Minibinder design against aminoglycoside N(6')-acetyltransferase type 1

The target is a bacterial aminoglycoside N(6')-acetyltransferase type 1, possibly a single domain of it.

Target sequence: MRTALWPETDDAHLDEIARYFAGTLNEPLAVLLACDNDGTPLGFIELNLRKYAEGCETDRIGYVEGWYVEPHVRRRGIGRALFAAGETWARAQGCTEMASDTELNNEVSFAAHRALGYEETDRIICFRKEL

Starting binder sequence: SEGPPVYDRTDGFSIYRLRPSPAQRRRAAELAQDPEFREFEESLPQRPSYRRRRRSAARAGDPDSPSGRRVRDLLTEFLSEVVREYREALLAAQ

Predicted structure:
Amino acid sequence: MRTALWPETDDAHLDEIARYFAGTLNEPLAVLLACDNDGTPLGFIELNLRKYAEGCETDRIGYVEGWYVEPHVRRRGIGRALFAAGETWARAQGCTEMASDTELNNEVSFAAHRALGYEETDRIICFRKEL
Amino acid sequence: SEGPPVYDRTDGFSIYRLRPSPAQRRRAAELAQDPEFREFEESLPQRPSYRRRRRSAARAGDPDSPSGRRVRDLLTEFLSEVVREYREALLAAQ
């Protein structure tokens, strides 16, 4: 039942929100929840402060760690409103830059960030070798 | 918590900052001290951000293991209760 409210949210986002409530991690520093007039949750955004992000020039950056909007309400501007609220939060934290990241194969997230005015800065190729 | 909205309803929804209640913080802290929860966290794939350095790249565990599934169910249940409590508090305030 609970997964039905957030069927497309991965385990990492669930864990980050639980850690926020536990106070065991410094992230996320804020979680914003969108609700309709009946109190039904429609989406959320997870916000943090980072000292470094690709393409940023300051050491105090508002960072979107994750976000989600229910599929059946996605064309209502809820995602845009969540990001706008997160940017307001970041300004209140003294930030002049806002950043985020996404996986290269996540075209939906990539298009959403571009539509919200974010500019691509870097792509990262990671390597690993087991010893 | 019944904090004021940070975005008032102009399109049929409002945005609120979630503030942990004392009870929610205690329940989350109990979960965070569970050894299975710590093992589950170490097994999660992390967001692709090199600044946070992903420990999971070297983790042996799989979130889909029996222990990982149990912890995931507990996390999902906890977060669903938090969301439901916020919803109930919002409705009672109006």

All structures and outcomes here are model predictions, and none has been tested experimentally.

Trial 1 puts phenylalanine in place of the binder's Leu18, isoleucine in place of Arg51 and serine in place of Arg52. The variant ranks worse than the parent sequence, meaning the best design so far, which here is the starting binder. In the parent, Leu18 lies just past the second strand, against the target's Phe21, Val31 and Leu33, and its backbone hydrogen bonds to Tyr20 and Val31. Of the two loop arginines, Arg51 has no lasting contact and Arg52 sits near the target's like-charged Arg50. The model cannot place the variant reliably. An aromatic ring may be too bulky for the leucine's site, but the loop mutations could also be responsible.

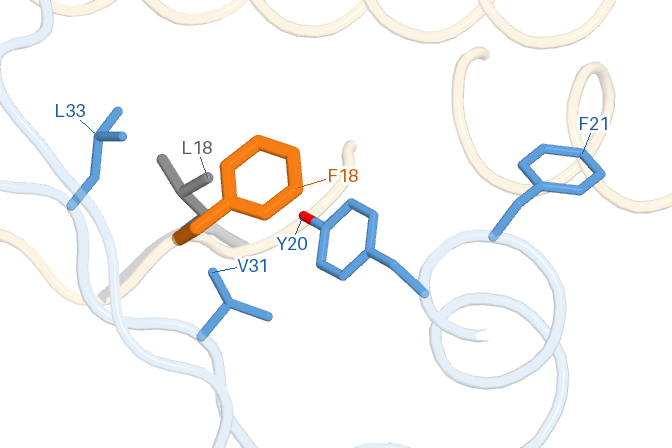
Phenylalanine in place of Leu18 near the target's Tyr20, Phe21, Val31 and Leu33, with the old side chain gray, the new one orange and target residues blue. Here and below, any dashes link polar atoms that lie close in one sampled model; the discussion ignores those that don't recur across predictions.

Trial 2 tries isoleucine in place of Leu18, and the ranking is essentially unchanged. Isoleucine keeps the same hydrophobic partners and backbone hydrogen bonds, although the binder shifts on the target. The site appears to accept either branching pattern in an aliphatic side chain of this size. The parent sequence keeps leucine.

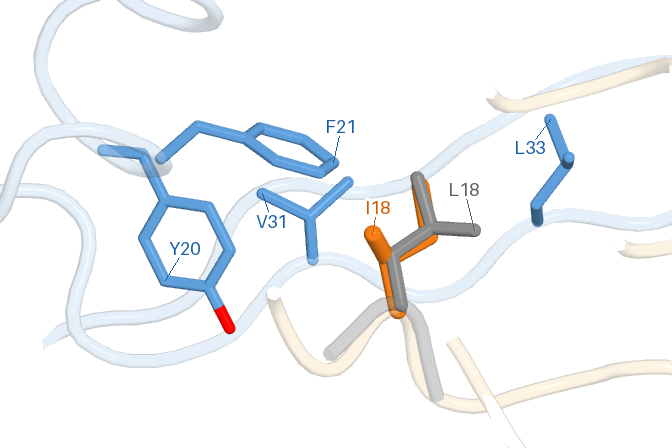
Isoleucine in place of Leu18, with the target's Tyr20, Phe21, Val31 and Leu33.

In trial 3, methionine in place of Arg17 scores level with the parent sequence. Both side chains reach from the binder's second strand to rest on the target's Leu32. This suggests that the contact uses arginine's hydrocarbon stem and has little need of its charge. Arginine stays.

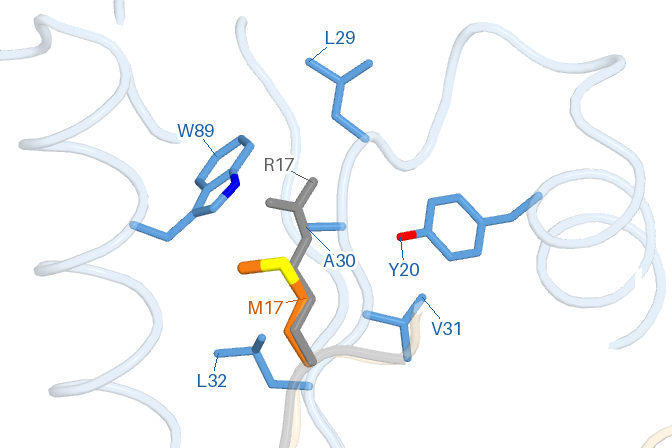
Methionine in place of Arg17, with target residues including Val31, Leu32 and Trp89.

Trial 4 places phenylalanine in place of Leu79, in the binder's third helix, with no appreciable predicted effect. Leucine touches the target's Ile17, and the larger ring also reaches Trp6 and Leu14. Meanwhile the binder's Phe40 loses the target's Asp11, and its Leu44 loses both Asp11 and Asp15. The gains and losses may cancel, and the mutation is not kept.

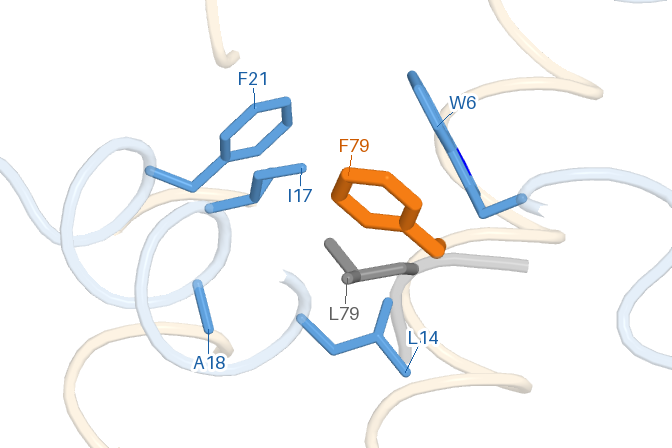
Phenylalanine in place of Leu79, with target residues including Trp6, Leu14 and Ile17.

Trial 5 introduces arginine in place of Ala29, in the binder's first helix. By the model, this variant is more likely to bind. Alanine only grazes the target's Ala22, whereas arginine lies against it and hydrogen bonds to its backbone. Backbone carbonyls near the end of a helix often lack partners, so a long hydrogen bond donor plausibly suits this spot. The binder's Val83 also picks up the target's Trp6. This variant becomes the parent sequence.

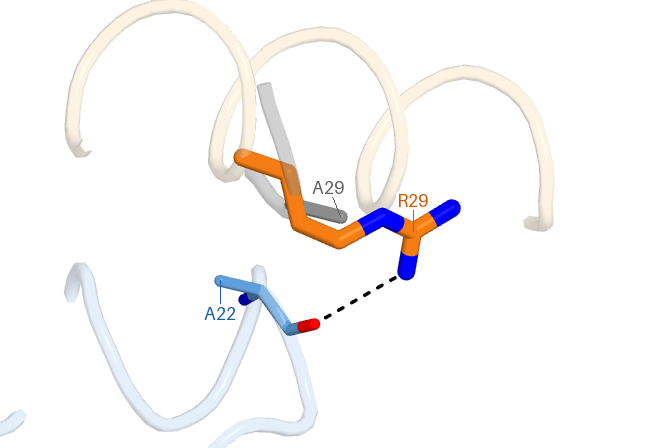
Arginine in place of Ala29, with the target's Ala22.

Trial 6 combines alanine in place of Gln33, tyrosine in place of Phe37 and tryptophan in place of Phe40. It ranks about even with the parent sequence. Position 33 stays clear of the target. In the binder's second helix, Tyr37 hydrogen bonds to the target's Asp15, while Trp40 hydrogen bonds to Asp11 and lies against both aspartates. The binder's Val83, however, loses the target's Trp6. The new hydrogen bonds bring no net benefit in this combination, and none of the mutations is carried forward.

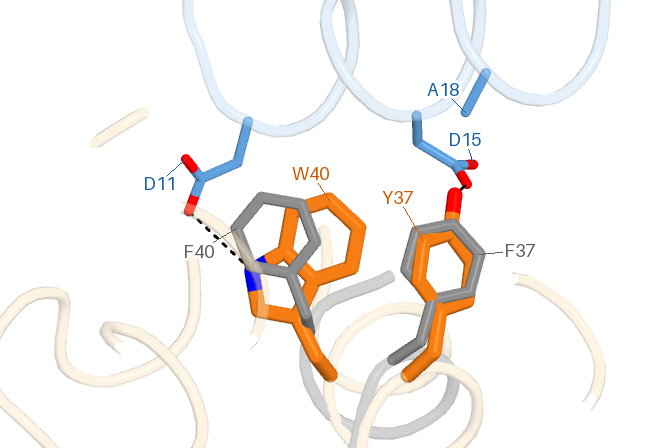
Tryptophan in place of Phe40 and tyrosine in place of Phe37, with the old binder laid onto the new pose beside the target's Asp11, Asp15 and Ala18.

Trial 7 brings tyrosine in place of Phe13, methionine in place of Ala28 and arginine in place of Ser80. The predicted effect is positive. Tyr13, on the second strand, retains phenylalanine's contacts with the target's Ile78 and Ala81. Met28 covers the target's Phe21 and Ala22, as alanine does, and extends to Ala18. Arg80 hydrogen bonds to the target's Thr40, whereas serine only brushes Trp6. The binder shifts, and its Tyr7 and Leu79 give up the target's Ala81 and Ile17, respectively. The longer reach at positions 28 and 80 is a plausible explanation, though no mutation is tested alone. All three join the parent sequence.

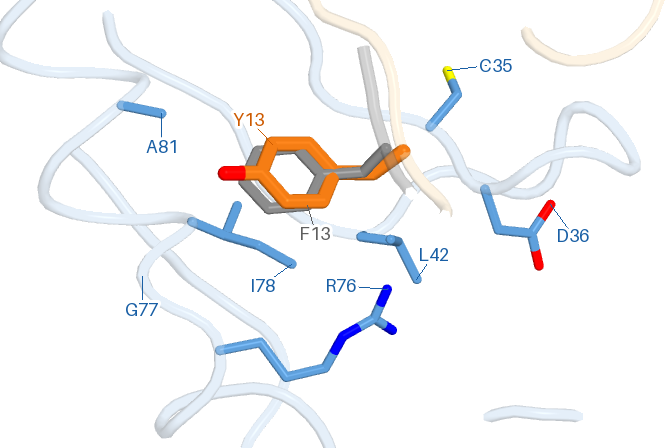
Tyrosine in place of Phe13, with target residues including Leu42, Ile78 and Ala81.

Trial 8 has glycine in place of Ser14, serine in place of Arg17 and lysine in place of Arg25, and it scores far below the parent sequence. Gly14 preserves the backbone hydrogen bond to the target's Cys35, but glycine's flexibility generally suits strands poorly. Ser17 hardly reaches the target's Leu32, which both arginine and methionine cover. Lys25 settles against the target's Ala22, while the binder shifts and its Gln24 leaves the target's Phe21. A loosened, less well packed second strand may explain the drop. The mutations are discarded.

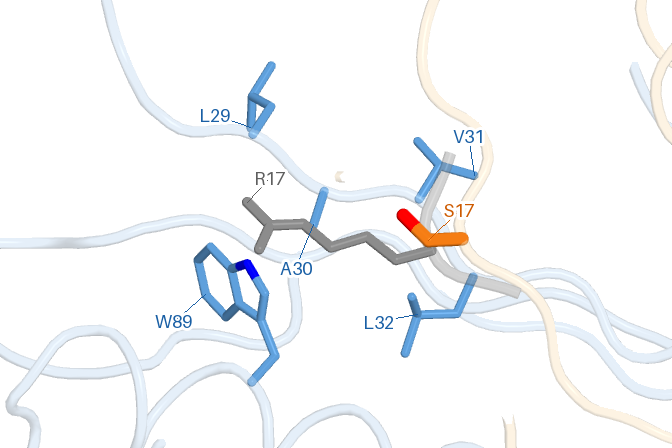
Serine in place of Arg17, with target residues including Val31, Leu32 and Trp89.

Trial 9 tests valine in place of Ser56, lysine in place of Arg59 and alanine in place of Arg87. The variant ranks much worse and is dropped. Ser56 and Arg59 are loop residues with no consistent target contact. Arg87, in the third helix, hydrogen bonds to the backbone of the target's Asp36 and Asn37, which alanine's side chain cannot do. Losing that anchor is the most obvious candidate, but the variant's placement is too uncertain to show its contacts, and the loop mutations may contribute.

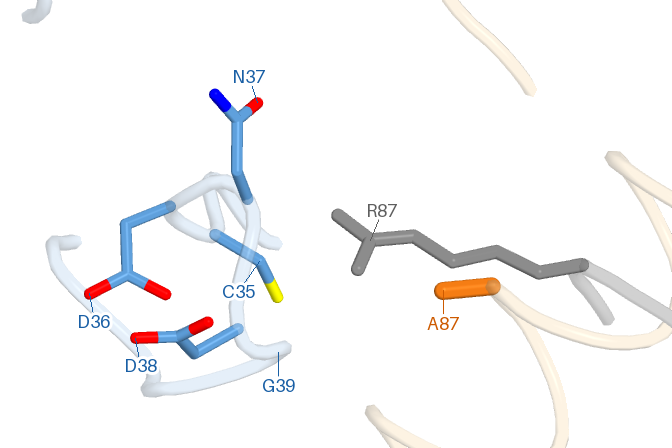
Alanine in place of Arg87, with the variant laid onto the earlier design's pose beside target residues Cys35 to Gly39.

In trial 10, leucine in place of Phe78 is predicted to destabilize the complex substantially. Both residues contact the target's Phe21 from the third helix, so the change lies in the kind of packing. The flat ring probably fits against Phe21 better and may also support the binder's own core. Consistent with this, the binder's Leu18 loses the target's Leu33 and its Pro20 loses Tyr20. New hydrogen bonds from the binder's Arg25 to the target backbone do not make up the difference. Phenylalanine is retained.

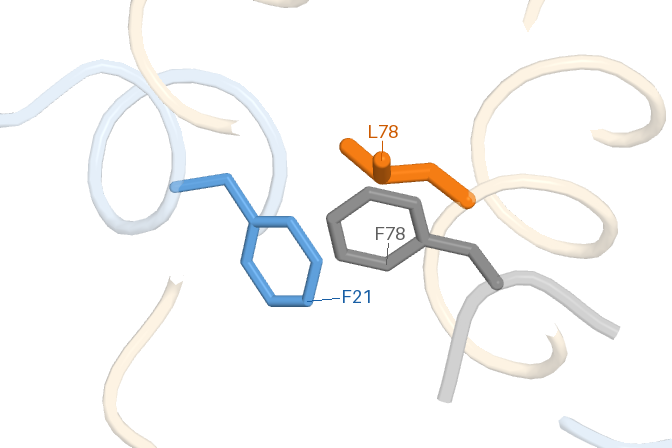
Leucine in place of Phe78, with the target's Phe21.

Trial 11 uses valine in place of Pro5, proline in place of Arg9 and phenylalanine in place of Leu44. It scores above the parent sequence. Val5 makes only a glancing contact with the target's Ala85, and position 9 remains away from the target. Phe44, in the loop after the second helix, keeps leucine's contacts with the target's Asp11 and Asp15 and adds Ala12. The broader coverage may help. So may changes within the binder, since valine favors strands and proline can stiffen a loop. All three are carried forward, with their separate contributions unknown.

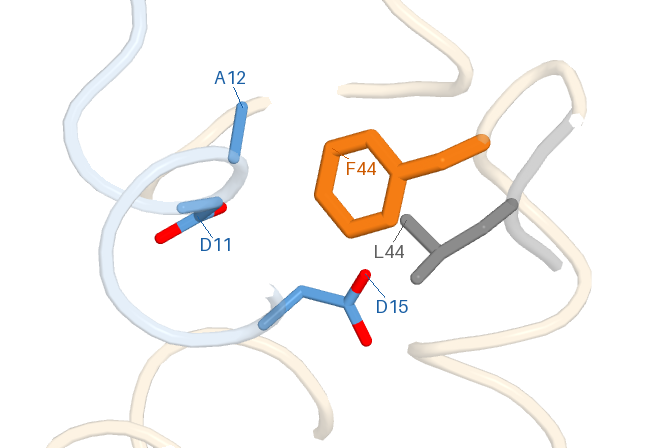
Phenylalanine in place of Leu44, with the target's Asp11, Ala12 and Asp15.

Trial 12, histidine in place of Arg53, leaves the predicted likelihood of binding about where it is. This loop arginine only skims the target's Glu16 and Leu25, and histidine makes no persistent contact. The position seems to contribute little, and the parent sequence is unchanged.

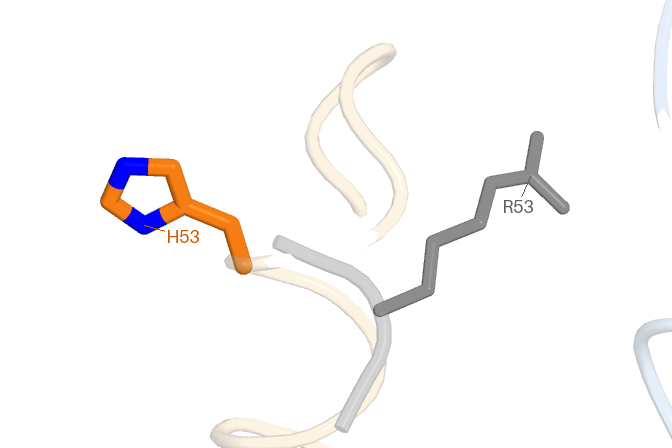
Histidine in place of Arg53, with the old binder laid onto the new pose and no target residue near enough to be drawn.

Trial 13 returns to tryptophan in place of Phe40, now on its own. The mutation is predicted to stabilize the complex. Phenylalanine rests on the target's Asp11 and Asp15. Tryptophan keeps both, reaches Leu14 and hydrogen bonds to Asp11. Its indole offers a broad ring and an NH donor, which likely suits a helix face mixing hydrophobic and acidic residues. The neutral result in trial 6 may reflect the accompanying mutations or the different parent. Trp40 enters the parent sequence.

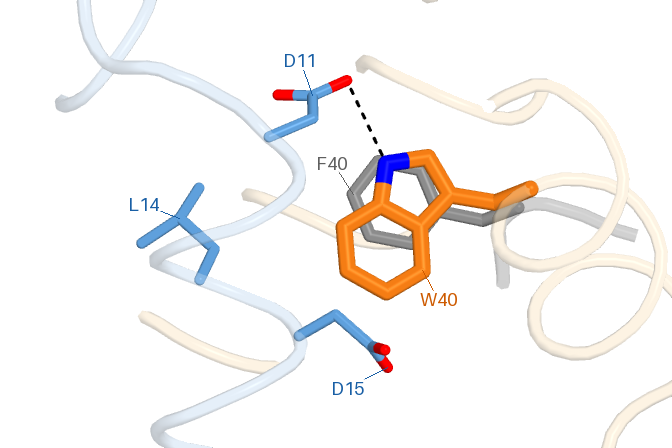
Tryptophan in place of Phe40, with the target's Asp11, Leu14 and Asp15.

Trial 14 puts aspartate in place of Tyr13, lysine in place of Phe44 and glutamine in place of Arg80. The predicted effect is strongly negative. Asp13 forms a salt bridge with the target's Arg76 but gives up Ala81. Lys44 makes no stable contact, even though the target's Asp11 and Asp15 offer opposite charges. Gln80 maintains the hydrogen bond to the target's Thr40. The binder shifts, and its Trp40 loses the target's Leu14. Aromatic packing appears to be worth more here than complementary charge, and the variant is set aside.

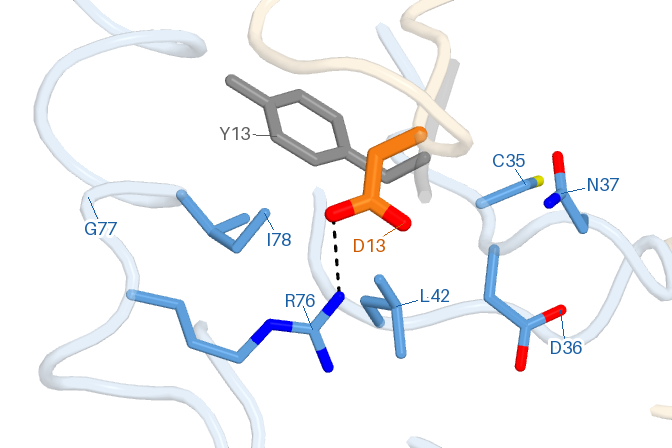
Aspartate in place of Tyr13, with target residues including Leu42, Arg76 and Ile78.

With methionine in place of Arg29, leucine in place of Ala58 and leucine in place of Glu77, trial 15 is much less likely to bind, by the model. Met29 still touches the target's Ala22 but cannot donate the hydrogen bond to its backbone. Neither leucine adds a firm contact. The binder shifts, its Arg25 slipping off the target's Ala22 and Gly23 and its Phe44 off Asp15. Together with trial 5, this suggests that arginine's polar tip matters at position 29, although the leucines may share the blame. The parent sequence stands.

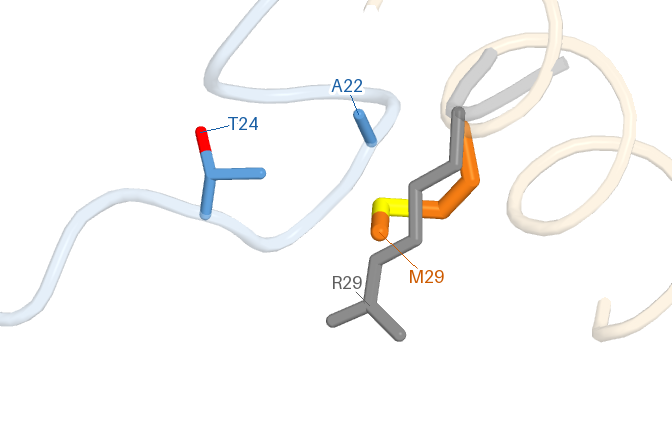
Methionine in place of Arg29, with the old binder laid onto the new pose beside the target's Ala22 and Thr24.

Trial 16 introduces leucine in place of Arg25, leucine in place of Ala57 and glutamate in place of Pro63. It ranks far worse. In the parent sequence, Arg25 of the first helix hydrogen bonds to the backbone of the target's Phe21 and lies along Ala22 and Gly23. Leu25 scarcely meets Phe21, and the binder's Arg29 loses its own hydrogen bond to Ala22. Leu57 gains the target's Ala12, while Glu63 brings a negative charge near the target's Glu8 and Asp11. Both the lost hydrogen bonds and charge repulsion could contribute. Nothing is kept.

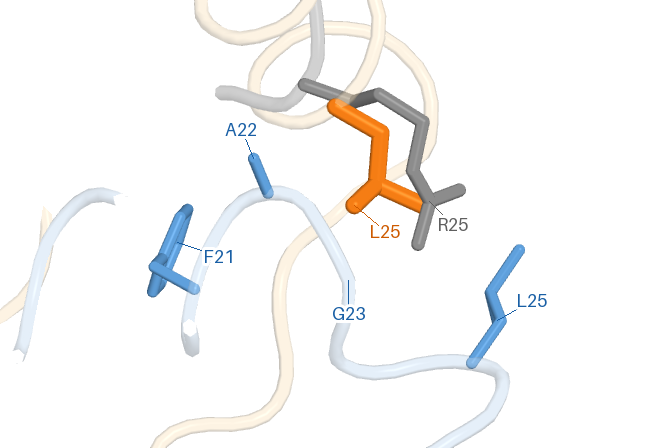
Leucine in place of Arg25, with the target's Phe21, Ala22, Gly23 and Leu25.

Trial 17 combines leucine in place of Arg25, aspartate in place of Glu41 and leucine in place of Arg54. The variant scores far below the parent sequence. Leu25 again lacks the hydrogen bond to the target's Phe21. Glu41, in the second helix, forms a salt bridge with the target's Arg19, which the shorter aspartate apparently cannot reach. Position 54 is marginal to the interface with either residue. The binder shifts, and its Leu18 and Pro20 lose their hold on the target's Tyr20. The shared result with trial 16 points toward position 25 without isolating it, and these mutations are also dropped.

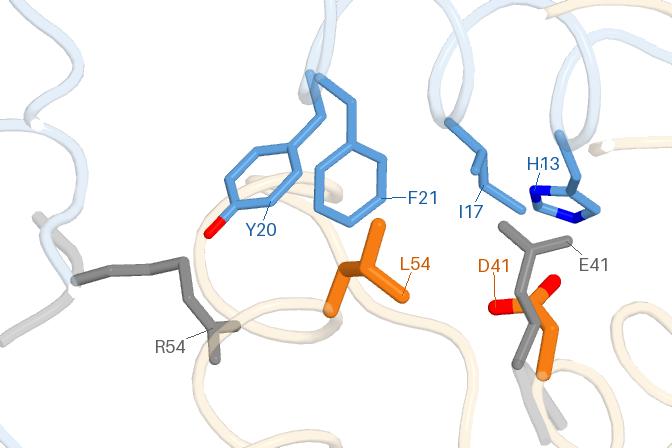
Leucine in place of Arg54 and aspartate in place of Glu41, with the old binder laid onto the new pose beside the target's His13, Ile17, Tyr20 and Phe21.

The best design is the one from trial 13, which ranks far better than the starting binder and has a confidently predicted interface. It differs from the start by Val5, Pro9, Tyr13, Met28, Arg29, Trp40, Phe44 and Arg80.

Final binder sequence: SEGPVVYDPTDGYSIYRLRPSPAQRRRMRELAQDPEFREWEESFPQRPSYRRRRRSAARAGDPDSPSGRRVRDLLTEFLREVVREYREALLAAQ

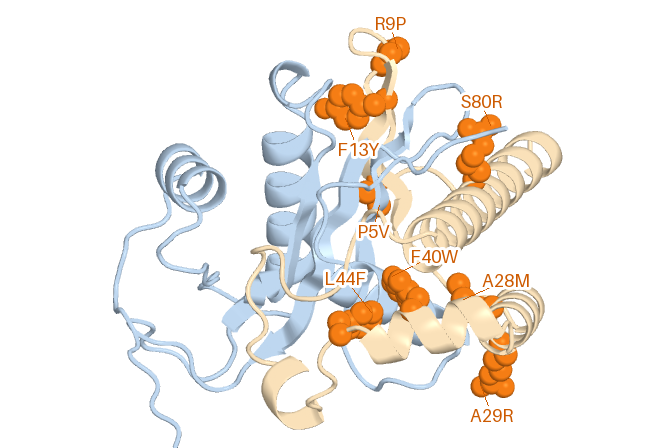
The final complex, with the target pale blue, the binder pale orange and side chains that differ from the start as orange spheres.

The predictions favor a binder that pairs a strand with the target's Val31 to Cys35, through the backbones of Ser14, Tyr16 and Leu18. Along that strand, they favor an aromatic residue at position 13 against the target's Ile78 and Ala81, a long side chain at 17 over Leu32, and leucine or isoleucine at 18. The target's Phe21 is the hydrophobic center, surrounded by the binder's Leu18, Pro20, Met28, Phe78, Leu79 and Val82, with a ring strongly preferred to leucine at 78. The target helix bearing Asp11, Leu14 and Asp15 favors large aromatics, namely tryptophan at binder position 40 and probably phenylalanine at 44.

Around this packing, the predictions favor long polar side chains. The binder's Arg25 and Arg29 reach the target backbone at Phe21 and Ala22, and its Arg87 does so at Asp36 and Asn37. Its Glu41 and Arg72 pair with the target's Arg19 and Asp11. The changes to avoid are shrinking Phe78 and, on evidence from combined mutations, trading the backbone-binding arginines for nonpolar residues, putting glycine or short side chains into the pairing strand, and replacing interface aromatics with charged residues.